The target is protein GrpE from Cyanophyceae.

Target sequence: MLNSDRQGIELIRRNFLDLLKQHQIVPISVLEQKFDPECMYALGQQTSDAPPNTVIQEVVRGYRYRDRVLREAQVIVSTDKTR

Starting antibody Fv, numbered sequentially along each chain: VH: QVQLQESGPGLVAPSQSLSITCTVSGFSLSDQADNWVRQPPGKGLEWLGMIYSWGSTTYNSALKSRLSISKDNSKSQVFLKMNSLHTDDTARYYCARDLDNAMAYWGQGTTVTVSS VL: DIVLTQSPASLSASVGETVTITCRASGNIDIDVAWYQQKQGKSPQLLVYYAYVLADGVPSRFSGSGSGTQYSLKINSLQPDDFGSYYCQHLRSPKTFGGGTKLEIK

Structure prediction before any mutation:
Amino acid sequence: MLNSDRQGIELIRRNFLDLLKQHQIVPISVLEQKFDPECMYALGQQTSDAPPNTVIQEVVRGYRYRDRVLREAQVIVSTDKTR
Amino acid sequence: QVQLQESGPGLVAPSQSLSITCTVSGFSLSDQADNWVRQPPGKGLEWLGMIYSWGSTTYNSALKSRLSISKDNSKSQVFLKMNSLHTDDTARYYCARDLDNAMAYWGQGTTVTVSS
Amino acid sequence: DIVLTQSPASLSASVGETVTITCRASGNIDIDVAWYQQKQGKSPQLLVYYAYVLADGVPSRFSGSGSGTQYSLKINSLQPDDFGSYYCQHLRSPKTFGGGTKLEIK
């Protein structure tokens, strides 16, 4: 990818985020939170030190408008360590 | 609202250990992560580490071998221990509580001076 | 570990001016960035998180923007109370801070 193409992609991404801000559309905070099916969709599980059903990875960022979920976050949650 | 208060030794000799206690109070928050941050005189902020609500910890990789963070939920206290102090560890030490992964609540900080 | 580089390191401006402070990450941090204000002798205060979301009680003349590795804090119509230091921070562990930007009255 040429440097001018990378700069163009970054500018498009910035304009999109500015648009979300103008319409009071904010990210849903999911990392290190307890899984909540009202705003999250679990894609899978992975072992970690965190309690079961703790979000350990955000794969797709979710967004809300005020109290309304516009798009669920898509996450990986913790499960019990094997053994 | 949430309030945090650090309590530390003030003056500590080099090679000794530092222990600071953060007391957390408030009627609405119980299950958030807590962080330790320090600031040497005239310098910027340095994140030291954090403890999750469930007790796991992560640390600044450069300081990890000397740091220990723990807590006592029954007393609403978070503890920082740092071993093998140098004079470069002189700083104001803060505890801060997360909201939405950002440090939304800060204590007033306590100054620790490492000197003979 | 992500390294955050702030620029400028210091900045002089007059009341009423508009200033912009930048924070560049050593890798993509995908809006996982916050901005803090620290007035002389005081504790830091959160201004902005997730790149553009204002913390409660922060005046709307503060705004954040950016994506990928490049982020900015903009302060419109500087007030006397805005002078101090500003820090960006990565929101995922390790939660490293930028080096800071000192904003001084001209």

Every structure and every change in binding described here is a computed prediction, and none has been measured.

## Round 1: light-chain Asp32

Q: The starting design is the first template. Its light-chain Asp32, in CDR-L1, forms a salt bridge with target Arg61. What follows from changing Asp32 to Arg?

A: The variant is predicted to bind far more weakly, and the template stays as it is. The complex cannot be modelled reliably, so the new contacts are unknown. A likely cause is that the replacement removes a salt bridge and brings a positive charge up against target Arg61.

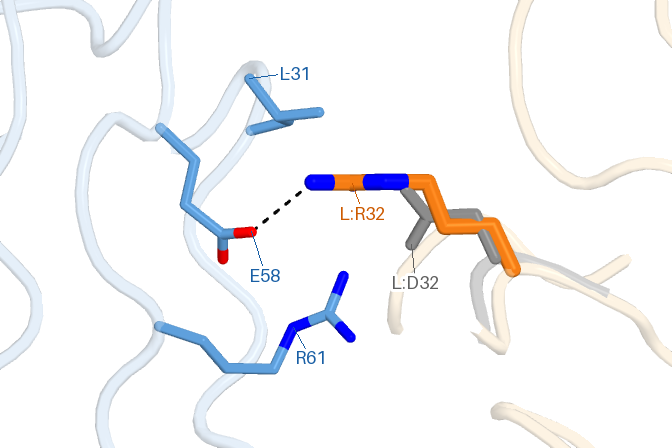
Light-chain Asp32 to Arg, with the old side chain in gray, the new one in orange, and target Leu31, Glu58 and Arg61 in blue. Throughout, dashed lines are the polar contacts of just the one model drawn; only those that persist from model to model count as bonds in the text.

## Round 2: heavy-chain Ser56

Q: Heavy-chain Ser56, in CDR-H2, only grazes target Asp49. How does Ser56 to Asp fare?

A: It scores below the template, so Ser56 stays. The aspartate makes similarly marginal contact, which leaves the result unexplained by contacts alone. Repulsion from the negatively charged target Asp49 is plausible, since charges need not touch to interact.

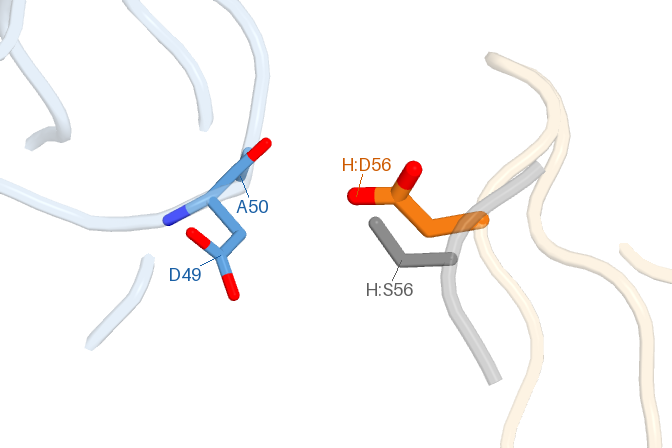
Heavy-chain Ser56 to Asp, shown with target Asp49 and Ala50.

## Round 3: heavy-chain Tyr52

Q: Heavy-chain Tyr52, in CDR-H2, rests against target Glu32 and hydrogen-bonds to it. What is the effect of Tyr52 to Arg?

A: This design is predicted to bind more tightly and becomes the template. The arginine still lies against target Glu32 and now forms a salt bridge with it. The gain probably comes from pairing the carboxylate with a full positive charge while a long side chain preserves the packing.

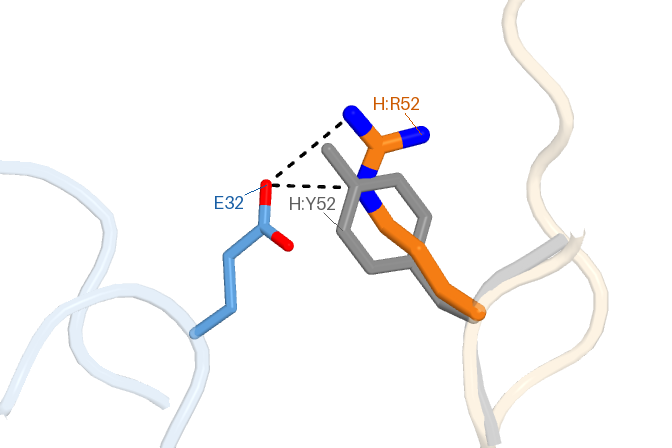
Heavy-chain Tyr52 to Arg, shown with target Glu32.

## Round 4: light-chain Arg92

Q: In the new template, light-chain Arg92 of CDR-L3 lies against target Leu31, forms a salt bridge with target Glu58 and sits near the like-charged target Arg61. What does Arg92 to Tyr do?

A: Predicted binding is about the same, and the replacement is not adopted. Tyrosine keeps the contact with target Leu31 but has neither charge interaction. Losing an attraction and a repulsion together may leave little net change.

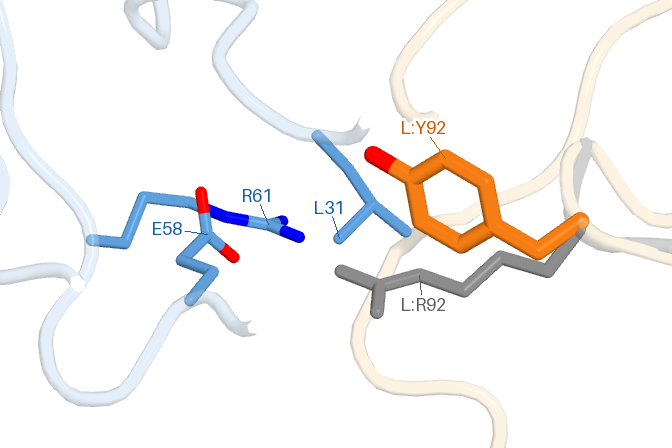
Light-chain Arg92 to Tyr, shown with target Leu31, Glu58 and Arg61.

## Round 5: heavy-chain Trp54

Q: Heavy-chain Trp54, in CDR-H2, spreads across target Glu32, Ala50, Pro51 and Thr54. How does Trp54 to Met compare with the template?

A: It scores far below the template, which keeps Trp54. Methionine leaves that patch and meets target Lys34 instead. The broad indole ring seems to provide a seat that a slender, flexible side chain cannot.

Other contacts shift too. Heavy-chain Ser56 loses a hydrogen bond to target Asp49, and heavy-chain Asp100 trades its packing against target Ser29 for a salt bridge with target Arg64. Light-chain Ile31 comes away from target Arg61, while light-chain Tyr52 reaches target Leu20.

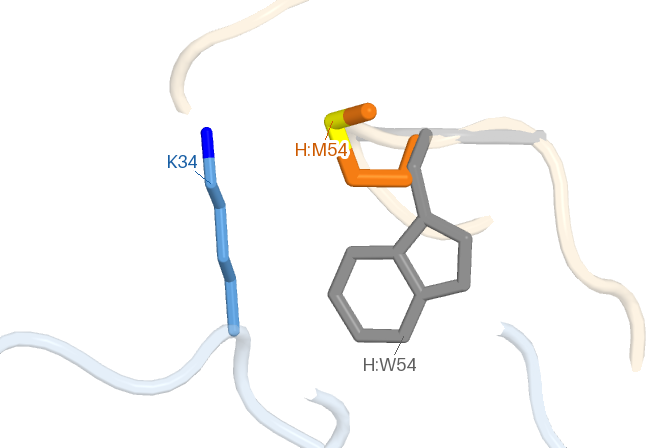
Heavy-chain Trp54 to Met, shown with target Lys34 and with the old binder superimposed on the new pose.

## Round 6: heavy-chain Arg52

Q: Heavy-chain Arg52 lies along target Glu32 and pairs with its charge. What comes of changing Arg52 to Lys?

A: The two designs score about level, and arginine remains in the template. Lysine reproduces both the packing and the salt bridge. This suggests that a positive charge on a long side chain matters more here than the particular shape of arginine.

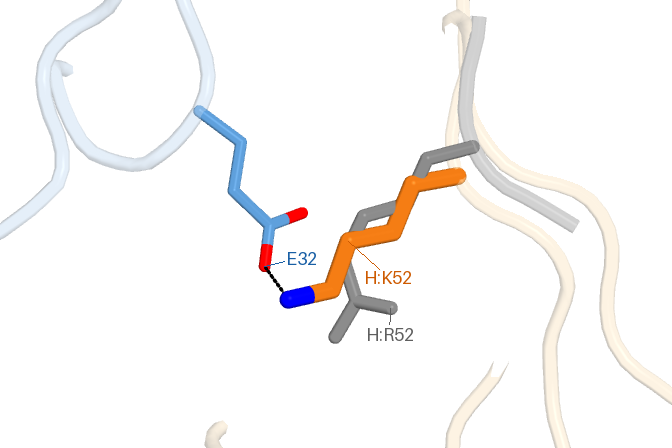
Heavy-chain Arg52 to Lys, shown with target Glu32.

## Round 7: light-chain Tyr52

Q: Light-chain Tyr52, in CDR-L2, contacts target Lys21 and Pro27 and hydrogen-bonds to the backbone of target Ile25. How does Tyr52 to Trp fare?

A: The variant is predicted to bind better and takes over as the template, with heavy-chain Arg52 still in place. Tryptophan keeps the tyrosine's contacts, including the hydrogen bond, and adds target Leu17 and Leu20. Light-chain Ile31 also gains contact with target Pro27. The larger ring probably helps by covering the hydrophobic leucines of the target helix while still offering a hydrogen-bond donor.

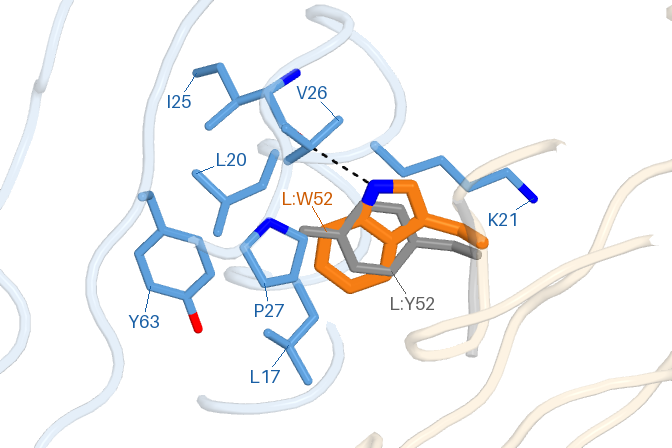
Light-chain Tyr52 to Trp, shown with target Leu17, Leu20, Lys21, Ile25, Val26, Pro27 and Tyr63.

## Round 8: light-chain Arg92

Q: Light-chain Arg92 still touches target Leu31 and pairs with target Glu58, close to target Arg61. What is the effect of Arg92 to Leu?

A: There is little change in predicted binding, so the template keeps arginine. Leucine has no charge interactions and only brushes target Leu31. Taken with the tyrosine variant, this suggests that the side chain here makes little net contribution.

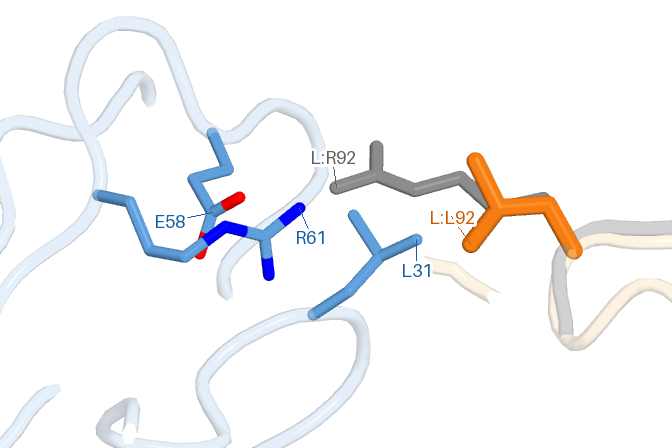
Light-chain Arg92 to Leu, shown with target Leu31, Glu58 and Arg61.

## Round 9: heavy-chain Asn101

Q: Heavy-chain Asn101, in CDR-H3, hydrogen-bonds to target Ser29 and to the backbone of target Leu31. What does Asn101 to Gln do?

A: It scores on a par with the template and is not carried forward. The longer amide keeps the backbone bond but loses the bond to target Ser29. That bond may be worth little, as often happens when water can replace a polar partner.

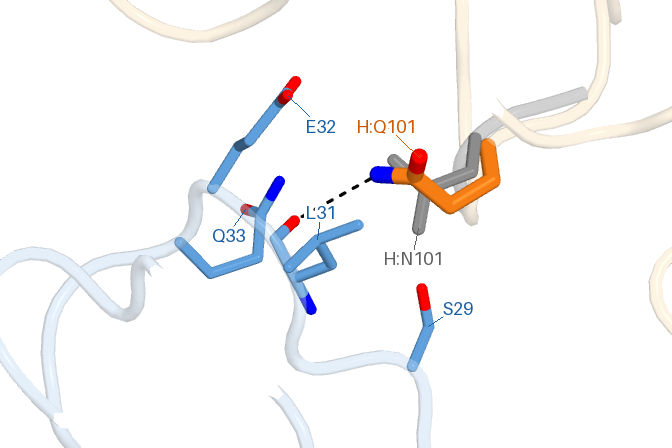
Heavy-chain Asn101 to Gln, shown with target Ser29, Leu31, Glu32 and Gln33.

## Round 10: heavy-chain Asp100

Q: Heavy-chain Asp100, also in CDR-H3, sits against target Ser29. What follows from changing Asp100 to Asn?

A: The variant is predicted to bind about as well as the template, which is retained. Asparagine, similar in size but neutral, makes the same contact. The negative charge therefore appears dispensable.

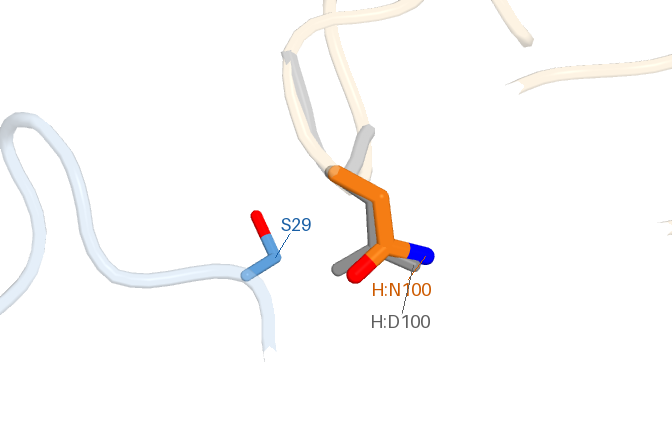
Heavy-chain Asp100 to Asn, shown with target Ser29.

## Round 11: light-chain Trp52

Q: Light-chain Trp52 covers target Leu17, Leu20, Lys21 and Pro27 and hydrogen-bonds to the backbone of target Ile25. How does Trp52 to Gln compare?

A: With glutamine the design is predicted to bind worse, so tryptophan stays. The packing and hydrogen bond give way to a faint contact with target Ile25. Elsewhere, heavy-chain Trp54 loses a hydrogen bond to target Asp49. Glutamine can also donate hydrogen bonds, so what it probably lacks is the ring surface that tyrosine supplies and tryptophan extends.

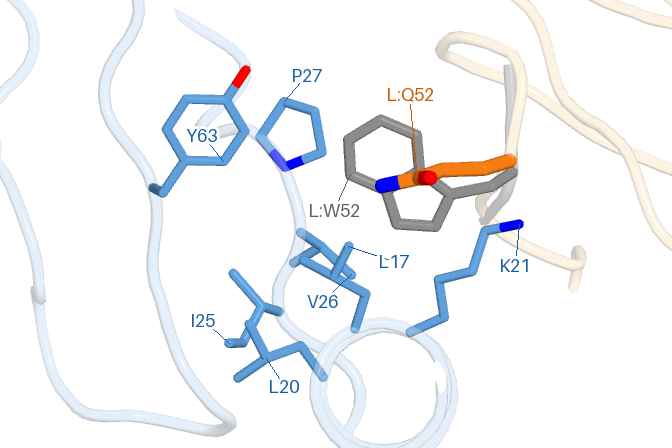
Light-chain Trp52 to Gln, shown with target Leu17, Leu20, Lys21, Ile25, Val26, Pro27 and Tyr63.

## Round 12: light-chain Asp32

Q: Light-chain Asp32 forms its salt bridge with target Arg61 while lying near the like-charged target Glu58. What comes of Asp32 to His?

A: The replacement scores below the template and is dropped. Histidine makes only glancing contact with target Glu58 and Arg61. Light-chain Arg92 also loses its salt bridge to the former and its proximity to the latter, while light-chain Ser67 gains a hydrogen bond to target Glu10. As with arginine at light-chain position 32, the likely cost is leaving target Arg61 without this acidic partner.

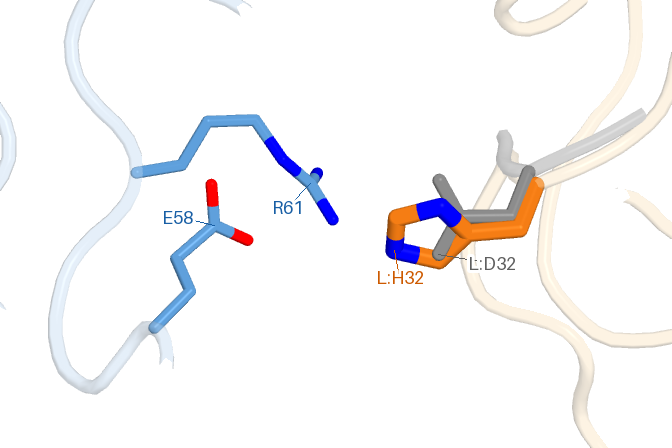
Light-chain Asp32 to His, shown with target Glu58 and Arg61.

## Round 13: heavy-chain Asp100

Q: Heavy-chain Asp100 continues to rest against target Ser29. How does Asp100 to Glu fare?

A: Predicted binding is essentially unchanged, and aspartate is kept. Glutamate preserves the packing and adds a backbone hydrogen bond with target Ser29, to no evident benefit. The position seems to tolerate extra length as readily as loss of charge.

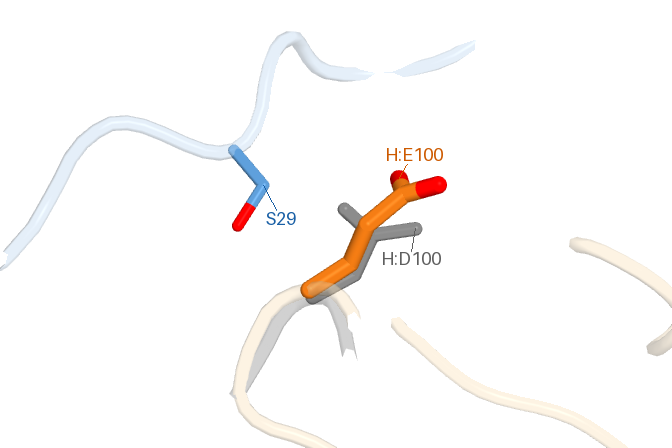
Heavy-chain Asp100 to Glu, shown with target Ser29.

## Round 14: heavy-chain Met50

Q: Heavy-chain Met50, in CDR-H2, just reaches target Glu32. What is the effect of Met50 to Ala?

A: The design scores about the same, leaving the template as it is. Alanine has no consistent contact with the target. The methionine's marginal contact presumably adds little, so shortening the side chain costs little.

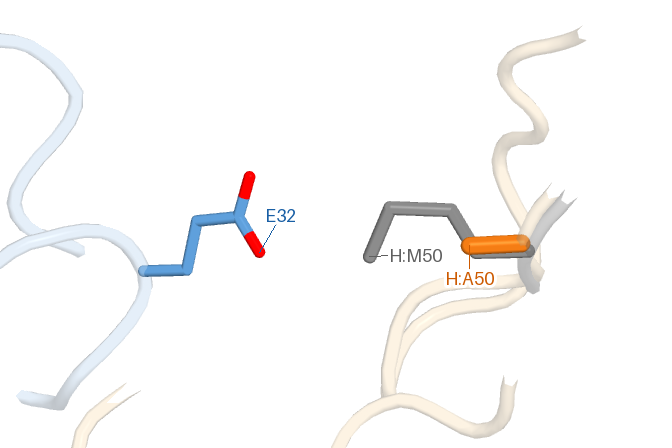
Heavy-chain Met50 to Ala, shown with target Glu32.

## Round 15: heavy-chain Trp54

Q: In the template that now carries light-chain Trp52, heavy-chain Trp54 contacts target Glu32, Ala50, Pro51 and Thr54 and hydrogen-bonds to target Asp49. What does Trp54 to Met do in this setting?

A: It is again predicted to bind far more weakly, and tryptophan is retained. Methionine touches target Lys34 and Pro51 but loses the rest of the patch, and its side chain cannot donate the hydrogen bond.

Heavy-chain Ser56 and Asn101 lose their hydrogen bonds to target Asp49 and Ser29, respectively. Heavy-chain Asp100 exchanges its packing against target Ser29 for a backbone hydrogen bond and gains a salt bridge with target Arg64, while light-chain Ile31 picks up target Leu17. Such widespread shifts in both templates suggest that the indole helps position the whole antibody.

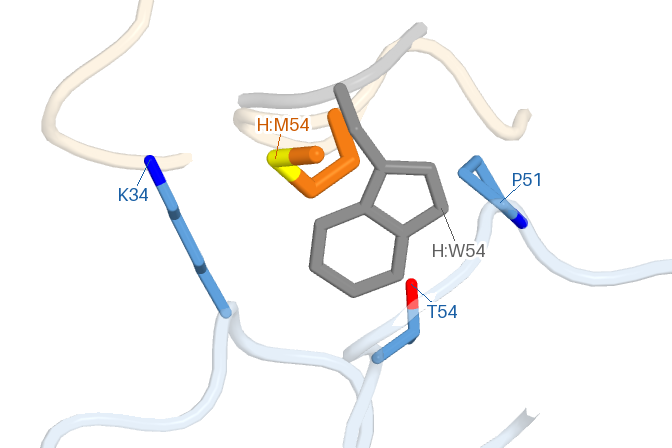
Heavy-chain Trp54 to Met, shown with target Lys34, Pro51 and Thr54 and with the old binder superimposed on the new pose.

## Round 16: light-chain Asp30

Q: Light-chain Asp30, in CDR-L1, forms salt bridges with target Arg13 and Arg61, plus a backbone hydrogen bond with the latter. How does Asp30 to Gln compare?

A: The variant is predicted to bind worse, so the template keeps aspartate. Glutamine retains the backbone hydrogen bond but forms neither salt bridge. The negative charge is most likely what suits this site near the target's arginines.

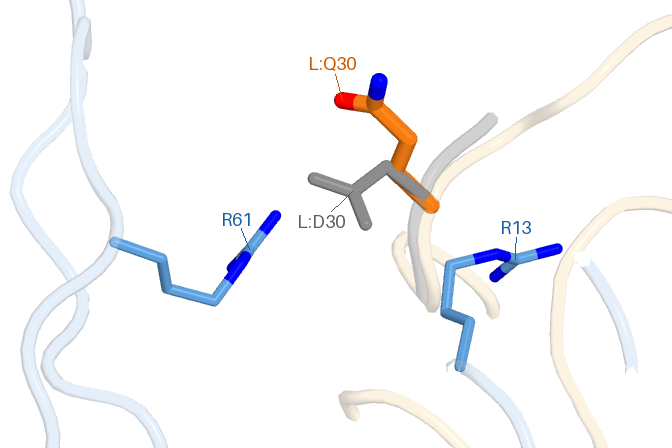
Light-chain Asp30 to Gln, shown with target Arg13 and Arg61.

## The best design and its lessons

The best design carries heavy-chain Tyr52 to Arg and light-chain Tyr52 to Trp. It is predicted to bind far more tightly than the starting design, and its interface is modelled with confidence.

Final sequence: VH: QVQLQESGPGLVAPSQSLSITCTVSGFSLSDQADNWVRQPPGKGLEWLGMIRSWGSTTYNSALKSRLSISKDNSKSQVFLKMNSLHTDDTARYYCARDLDNAMAYWGQGTTVTVSS VL: DIVLTQSPASLSASVGETVTITCRASGNIDIDVAWYQQKQGKSPQLLVYYAWVLADGVPSRFSGSGSGTQYSLKINSLQPDDFGSYYCQHLRSPKTFGGGTKLEIK

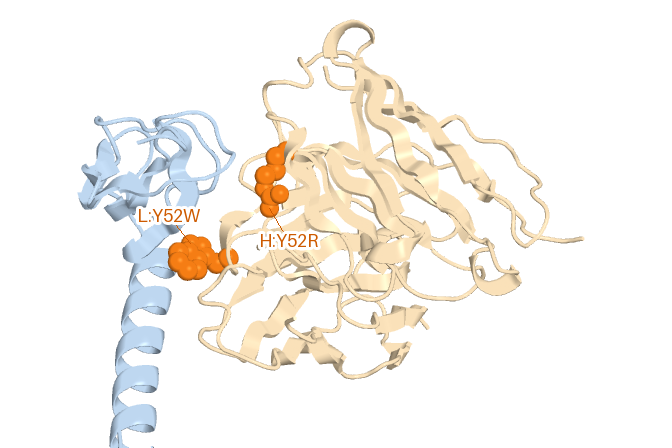
The whole final complex, with the target in pale blue, the binder in pale orange, and the changed side chains, heavy-chain Arg52 and light-chain Trp52, as orange spheres.

The predictions favor large aromatic side chains at two sites. Heavy-chain Trp54 covers the target patch around Ala50, Pro51 and Thr54. Light-chain Trp52 spans from target Leu17, Leu20 and Lys21 in the helix to target Pro27 in the loop, with a hydrogen bond to the backbone between them.

They also favor matched charges: arginine or lysine at heavy-chain position 52 for target Glu32, and aspartates at light-chain positions 30 and 32 for target Arg61, with position 30 also serving target Arg13. Heavy-chain positions 50, 100 and 101 and light-chain position 92 tolerate the replacements tried, with no clear gain.

The predictions argue most strongly against methionine in place of heavy-chain Trp54 and against reversing the charge of light-chain Asp32. They also disfavor giving up the acid at light-chain position 30 or 32, exchanging the ring at light-chain position 52 for an amide, and placing an acid at heavy-chain position 56, beside target Asp49.